# Substitutions in a minibinder against the tail completion protein

Target, tail completion protein: MIKNQEETTLYKLLNAFVVYGDENFQINSTVIGPTEEMDVEKMDASLFPILFINPSTASIDKGEADISIELIIATLQPNDLKSRTYVLSNMFYVMKDIIALGHNHAYDDTKFIPRCTMELPVSLDPFTARFENMLVGWSTQLTFGVDNTNDVCLIPMS

Starting binder: SDEKERYIKILEQNIEQRKKSLEFIEERVKKTKDPEKKERLKELAKSLRKVIKGLYRELNEAKQ

This is the structural model for those sequences.
Amino acid sequence: MIKNQEETTLYKLLNAFVVYGDENFQINSTVIGPTEEMDVEKMDASLFPILFINPSTASIDKGEADISIELIIATLQPNDLKSRTYVLSNMFYVMKDIIALGHNHAYDDTKFIPRCTMELPVSLDPFTARFENMLVGWSTQLTFGVDNTNDVCLIPMS
Amino acid sequence: SDEKERYIKILEQNIEQRKKSLEFIEERVKKTKDPEKKERLKELAKSLRKVIKGLYRELNEAKQ
Repeated sequence: MIKNQEETTLYKLLNAFVVYGDENFQINSTVIGPTEEMDVEKMDASLFPILFINPSTASIDKGEADISIELIIATLQPNDLKSRTYVLSNMFYVMKDIIALGHNHAYDDTKFIPRCTMELPVSLDPFTARFENMLVGWSTQLTFGVDNTNDVCLIPMS
Repeated sequence: SDEKERYIKILEQNIEQRKKSLEFIEERVKKTKDPEKKERLKELAKSLRKVIKGLYRELNEAKQ
């Protein structure tokens, strides 16, 4: 059972946010992966707004684990300051909705793993000069505490 | 209904914002000298025009 990578705590965290992104009608695509590998000029415009979900850091101690993920909501930059401000405001509320889903019920509705606790407060950082100045949006890092023996092995063997 | 009117307003706002993004991309096409990057930006602008066209189609359907 636990040999299935889809049932690990990290995997379920990442997939939960993929589901939250896919179900949000203001998010056109959701991807897991390192953002530094993204080349916006090679992407189709239908993918935006895009939610990036990137595993960040983890700390493991006896009985406890902290797992951090990075979320980035981004869309194509508009040409004027008024439109940019409006897009930033809209993307902020999209990200707020995604974060709220993670906080409230990421694992409460599953019967496969124990609950995680999302750490608060959460800081959001705006950007307009990232990705060769092509995108505008918000970045955040979420940290989830996992109880004692509930951490799922991320390295199956050897 | 009230929900339909909200959806229509959201579509109209999305279309307007995407048009402003298209203007930005088209300005970048003009300023880009690298032929490979310029061609990729042109393709991005082309796909954005398709997105906008699809949104207009969706808006027209919602107004029926």

All structures and binding effects here are computed estimates, not measurements, and would need to be confirmed by experiment.

1. The starting binder is the first template, the design to which substitutions are applied. Its E23, on helix 1, rests against target N79, and its L48, on helix 2, against target A45 and L76. What does E23R/L48F do? Prediction: Computed binding goes down sharply, and the variant cannot be placed reliably on the target. A phenyl ring may be too bulky for the space leucine fills, although the charge reversal could also be responsible.

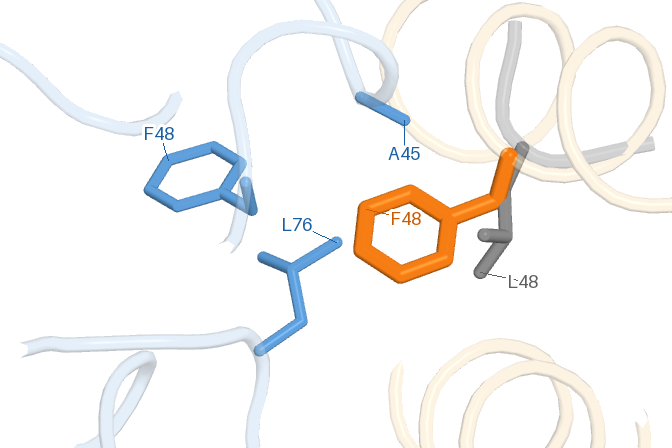
Binder L48F overlaid on the template's pose, with the old side chain gray, the new one orange, and target A45, F48 and L76 blue. These views use one predicted model apiece and draw its polar contacts as dashes; the text counts only contacts that most of the models share.

2. Binder K20 lies against target P78 and S83, shares a backbone hydrogen bond with N79 and forms a salt bridge with D80. Binder L44, on helix 2, touches target A45. How does K20M/L44F compare? Prediction: Its predicted affinity is far lower, with no dependable bound structure. Methionine cannot form the salt bridge, and phenylalanine may crowd the target around A45, but the two effects cannot be separated.

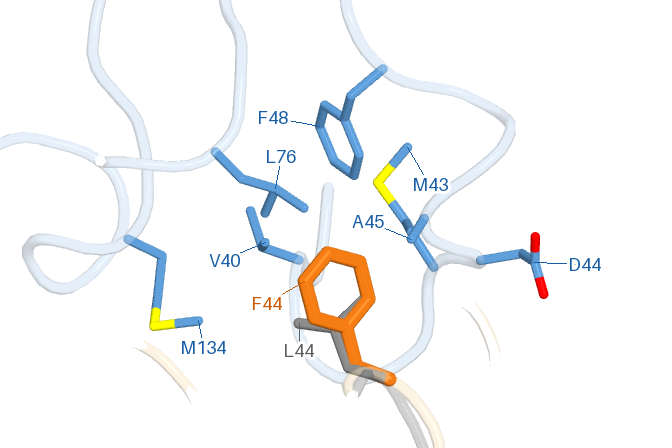
Binder L44F on the template's pose, near target M43, A45, F48 and L76.

3. On helix 1, binder I25 contacts target L76, while binder R28 hydrogen-bonds to the backbone of target E132 and N133. Is I25R/R28V favorable? Prediction: It is computed to be strongly unfavorable, and its position on the target is uncertain. Valine has no side-chain donor to offer the target loop, and arginine at position 25 probably brings a charge close to a nonpolar surface.

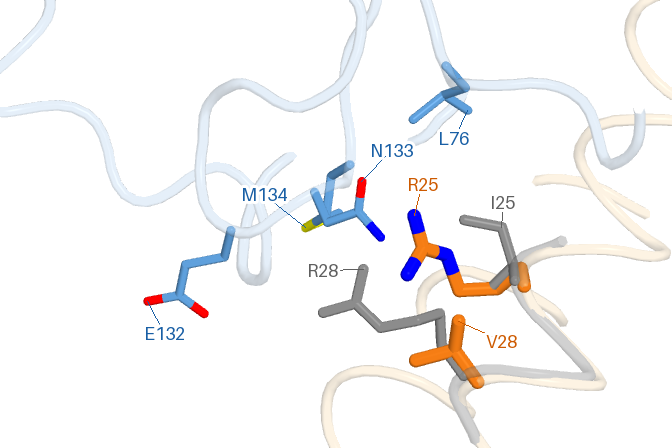
Binder I25R and R28V with target L76, E132, N133 and M134.

4. Binder F24 sits among target loop residues Q77, N79 and M134, and binder L41, on helix 2, meets target E41 and M134. What follows from F24M/L41R? Prediction: The variant is predicted to bind much worse, and no convincing complex emerges. Arginine might seem a match for target E41, but losing both the ring and the leucine plausibly disrupts the nonpolar cover over target M134.

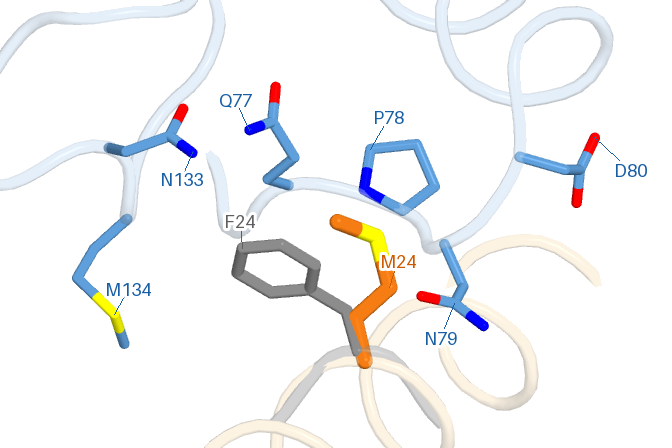
Binder F24M on the template's pose, among target Q77, N79 and M134.

5. F24L/L41M changes the same two neighbors of target M134 while keeping both nonpolar. Where does this variant score? Prediction: It scores far below the template, again without a trustworthy placement. Hydrophobicity alone appears insufficient: the fit may depend on the flat ring at binder position 24, the branched leucine at 41, or both.

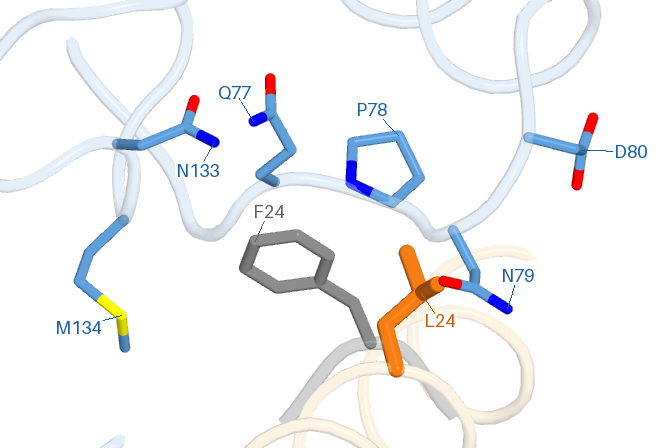
Binder F24L on the template's pose, among target Q77, N79 and M134.

6. Binder R18 reaches from helix 1 to hydrogen-bond with the backbone of target F48, and binder L41 touches target E41 and M134. What is the effect of R18Y/L41K? Prediction: Computed binding goes far down, leaving the new contacts undetermined. Tyrosine may be unable to reproduce arginine's hydrogen bond, and lysine may be a poor substitute for leucine against the target methionine.

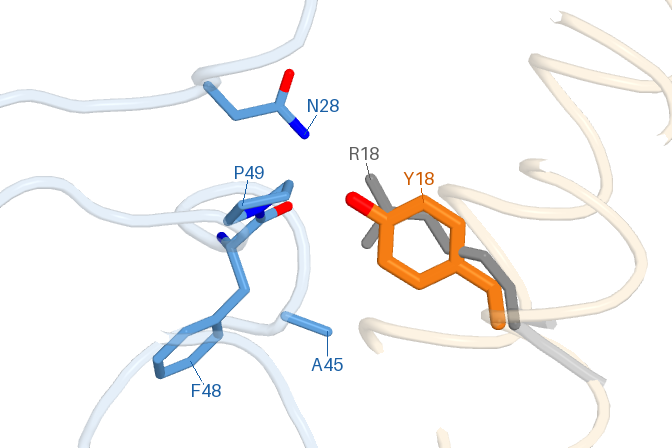
Binder R18Y on the template's pose, beside target N28, A45, F48 and P49.

7. Binder K20 engages target P78, N79, D80 and S83. On helix 2, binder R40 forms a salt bridge with target D39 and leans on E41 and K42. How does K20G/R40D fare? Prediction: Predicted affinity is much higher, and this variant becomes the template. G20 keeps only the backbone hydrogen bond to target N79. D40 forms a salt bridge with target K42, though it sits near the like charge of E41. Elsewhere, binder E36 pairs with target K42, binder F24 reaches target N133 and binder L44 reaches target L76, while binder R28 loses its bond to N133. Removing the long lysine may let the helix settle against the loop, and aspartate may suit K42 better than arginine does; neither substitution can be credited alone.

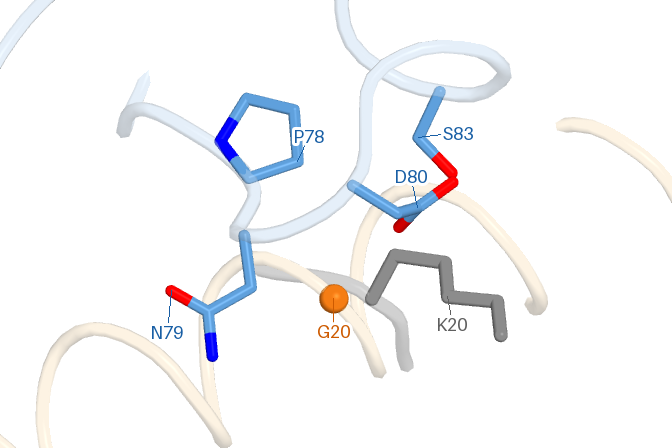
Binder K20G beside target P78, N79, D80 and S83.

8. In the new template, binder E23 still touches target N79, and binder L48 touches target A45. Does E23K/L48F raise or lower computed binding? Prediction: It goes down steeply, and no bound arrangement is well supported. As in variant 1, a positive charge at position 23 comes together with a ring at 48, so it remains unclear whether charge or crowding is the likelier cause.

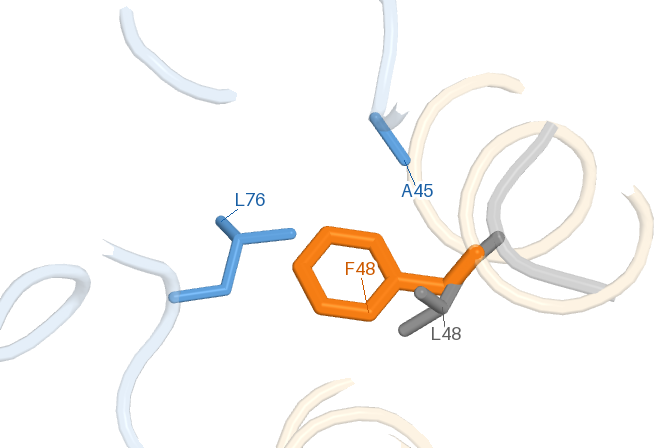
Binder L48F on the template's pose, next to target A45 and L76.

9. Along helix 2, binder L44 contacts target A45 and L76, and binder V51 contacts target A45 and S46. What happens with L44R/V51W? Prediction: The pair is computed to be highly unfavorable, and the binding geometry is unresolved. Target A45 is surrounded by aliphatic binder side chains, a cluster that may tolerate neither a charge nor a large indole ring.

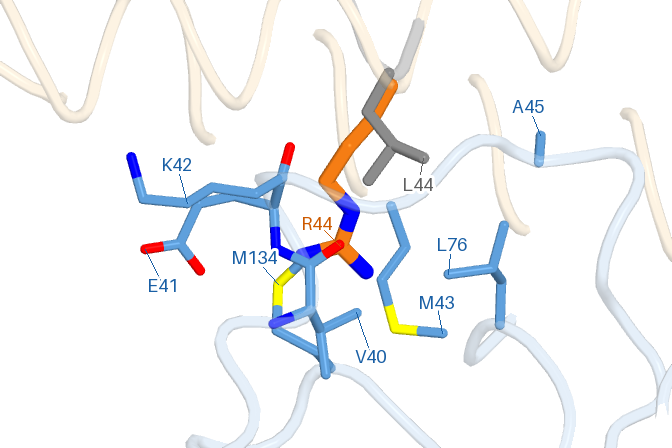
Binder L44R on the template's pose, near target E41, A45, L76 and M134.

10. Binder I10, early in helix 1, only grazes target Y86, while binder R28 hydrogen-bonds to the backbone of target E132. How does I10T/R28D score? Prediction: It scores well below the template, with no reliable complex to inspect. Aspartate cannot donate that hydrogen bond and may be repelled by target E132. Threonine could also weaken the binder's own helix.

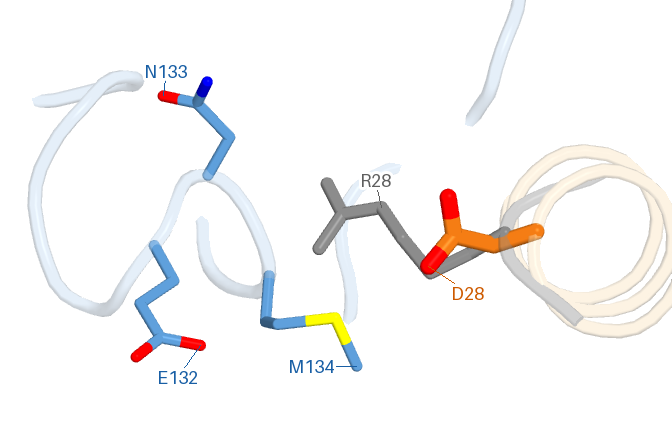
Binder R28D on the template's pose, facing target E132, N133 and M134.

11. Binder E16 makes marginal contact with target S83. Binder S21, within helix 1, touches target L76 and hydrogen-bonds to its backbone. What should be expected of E16K/S21P? Prediction: The variant is predicted to bind far worse. K16 has no persistent target contact, and P21 touches target L76, Q77 and P78 without the hydrogen bond. Binder G20 loses its backbone bond to target N79, and binder Q17 and F24 lose contact with target V87 and N133, respectively. Proline lacks both a hydroxyl and a backbone NH, so it probably distorts the helix as well as removing a polar anchor.

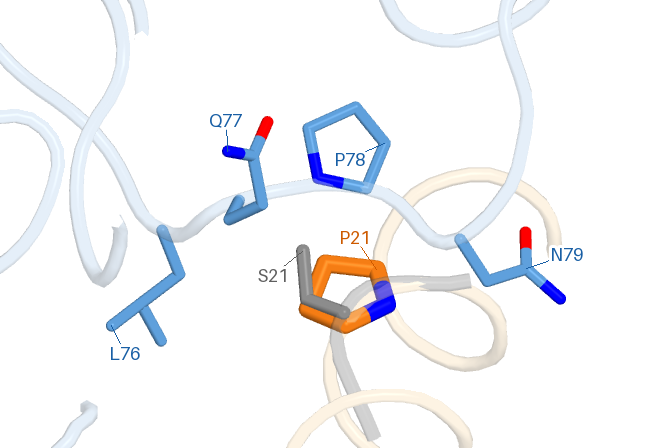
Binder S21P against target L76, Q77, P78 and N79.

12. Binder G20 shares a backbone hydrogen bond with target N79, and binder L48 rests on target A45. Is predicted affinity higher or lower for G20T/L48M? Prediction: It is much lower, and the variant has no clear position on the target. Threonine's branch close to the backbone may fit poorly against the loop, or flexible methionine may fill leucine's space less well.

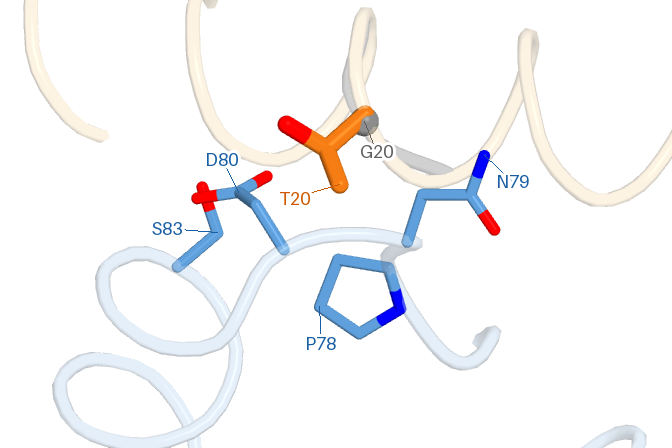
Binder G20T on the template's pose, beside target P78, N79, D80 and S83.

13. Binder G20 contacts target N79 through backbone alone, and binder E36, on helix 2, forms a salt bridge with target K42. What does G20S/E36Y do? Prediction: Computed binding goes up, and both substitutions are carried into the template. S20 keeps the backbone bond, touches target P78, and adds hydrogen bonds to the backbone of N79 and D80 and to the D80 side chain. Y36 makes no lasting target contact. Binder S21 gains a bond to the backbone of target Q77, and binder L48 regains target L76. A small, unbranched side chain with a hydroxyl seems to suit this loop, though a contribution from tyrosine cannot be excluded.

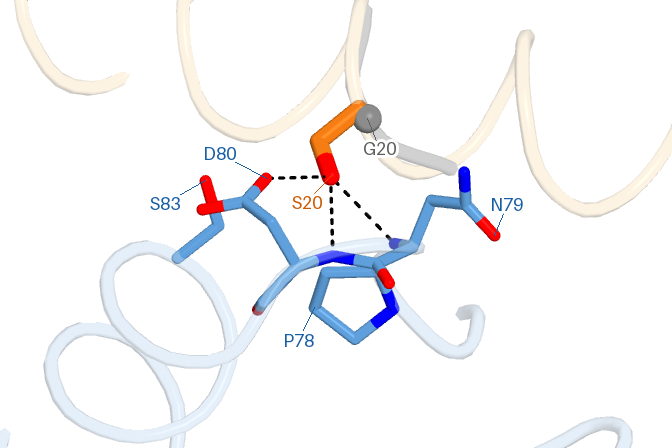
Binder G20S beside target P78, N79, D80 and S83.

14. Binder S20 now hydrogen-bonds to target N79 and D80, and binder R28 to the backbone of target E132. How does S20G/R28N compare? Prediction: It scores far below the template. G20 retains just the backbone bond to target N79, binder N28 has no stable target contact, and binder S21 loses its bond to target Q77. The drop probably reflects a weaker hold on both target loops, with glycine lacking the hydroxyl and asparagine lacking the reach.

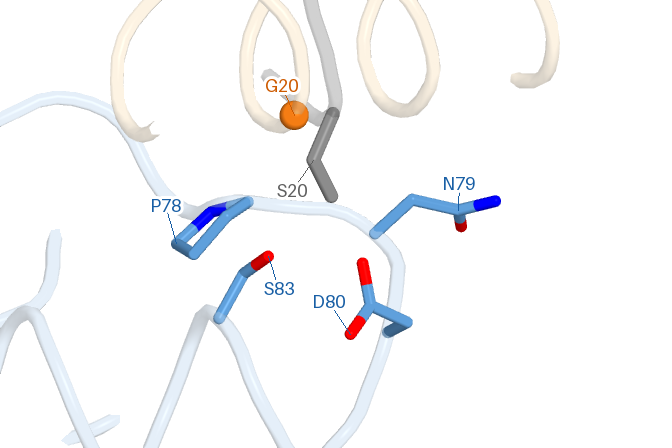
Binder S20G beside target P78, N79, D80 and S83.

15. Binder R28 bonds to the backbone of target E132, and binder L44 lies against target A45 and L76. What results from R28A/L44F? Prediction: Predicted affinity is far lower, and the modelled complex is too uncertain to interpret. Alanine cannot make arginine's hydrogen bond, and phenylalanine may overfill the leucine site. Crowding would also fit variant 2, but neither variant isolates L44F.

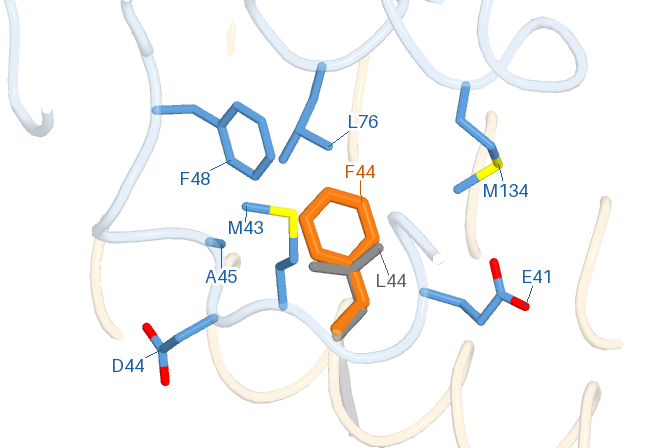
Binder L44F on the template's pose, near target A45, F48, L76 and M134.

16. R28F/L48Y puts aromatic rings in place of the binder arginine that bonds to target E132 and the leucine that touches target A45 and L76. Is that favorable? Prediction: It is computed to be very unfavorable, with no credible placement. Phenylalanine offers no side-chain hydrogen bond, and tyrosine at binder position 48 may be too large, as suggested for phenylalanine there in variants 1 and 8.

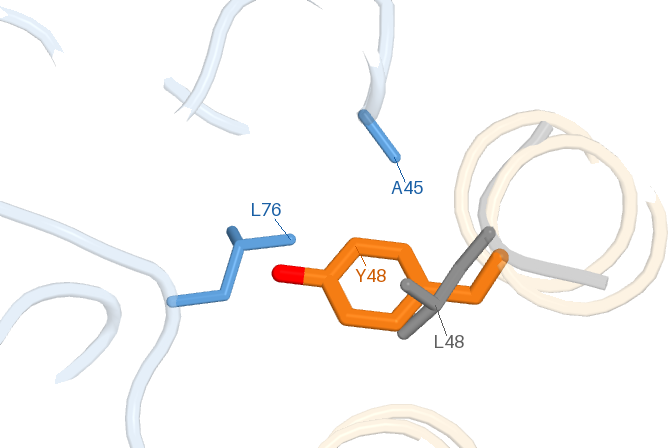
Binder L48Y on the template's pose, next to target A45 and L76.

17. Binder R18 hydrogen-bonds to the backbone of target F48. Binder S47, on helix 2, touches target D44 and bonds to the backbone of A45. How does R18H/S47A fare? Prediction: It is predicted to bind much worse. H18 has no consistent target contact and A47 only brushes target D44 and A45, although binder N14 gains a hydrogen bond to target Y86. That gain apparently cannot offset losing the bonds to the target backbone, for which histidine is probably too short and alanine lacks a hydroxyl.

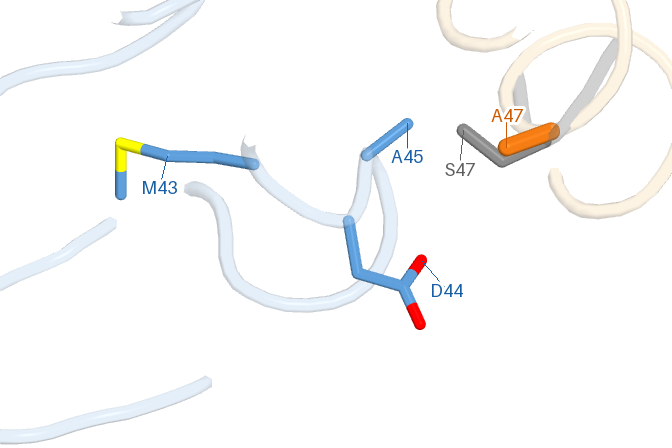
Binder S47A beside target M43, D44 and A45.

The best design overall is variant 13, which differs from the start by K20S/E36Y/R40D. Its predicted affinity is far higher than that of the starting binder, and its interface is modelled with confidence.

Final binder: SDEKERYIKILEQNIEQRKSSLEFIEERVKKTKDPYKKEDLKELAKSLRKVIKGLYRELNEAKQ

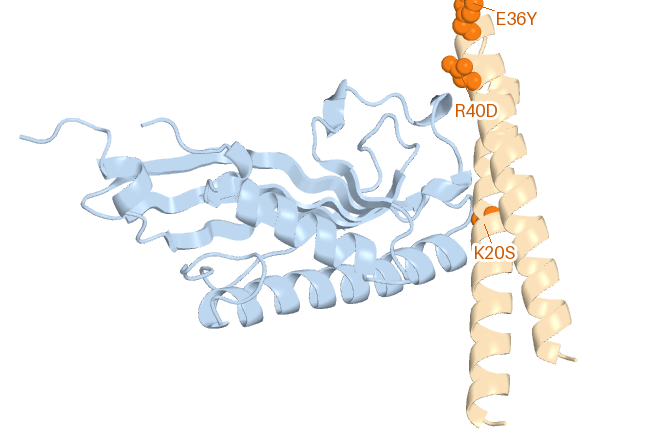
The final complex, with the target pale blue, the binder pale orange and the side chains changed by K20S/E36Y/R40D as orange spheres.

The predictions favor a binder whose first helix hydrogen-bonds closely to the target stretch from L76 to D80, with serines at binder positions 20 and 21. They also favor keeping other donors aimed at the target backbone: long arginines at 18 and 28, for target F48 and E132, and serine at 47, for target A45. Binder Q13 and Q17 contact target Y86 but were never varied.

For nonpolar contact, the predictions favor binder F24 and L41 around target M134, and aliphatic L44, L48 and V51 around target A45, with L44 and L48 also reaching target L76. Aspartate at binder position 40, beside target K42, belongs to the favored design, as does Y36, though neither has a separately established benefit.

Because substitutions came in pairs, the cautions are inferences. The predictions argue against aromatic bulk at binder positions 44, 48 and 51, positive charge at 23, 25, 41 or 44, a long or branched side chain at 20, proline at 21, and replacing the side chains that hydrogen-bond to the target's backbone.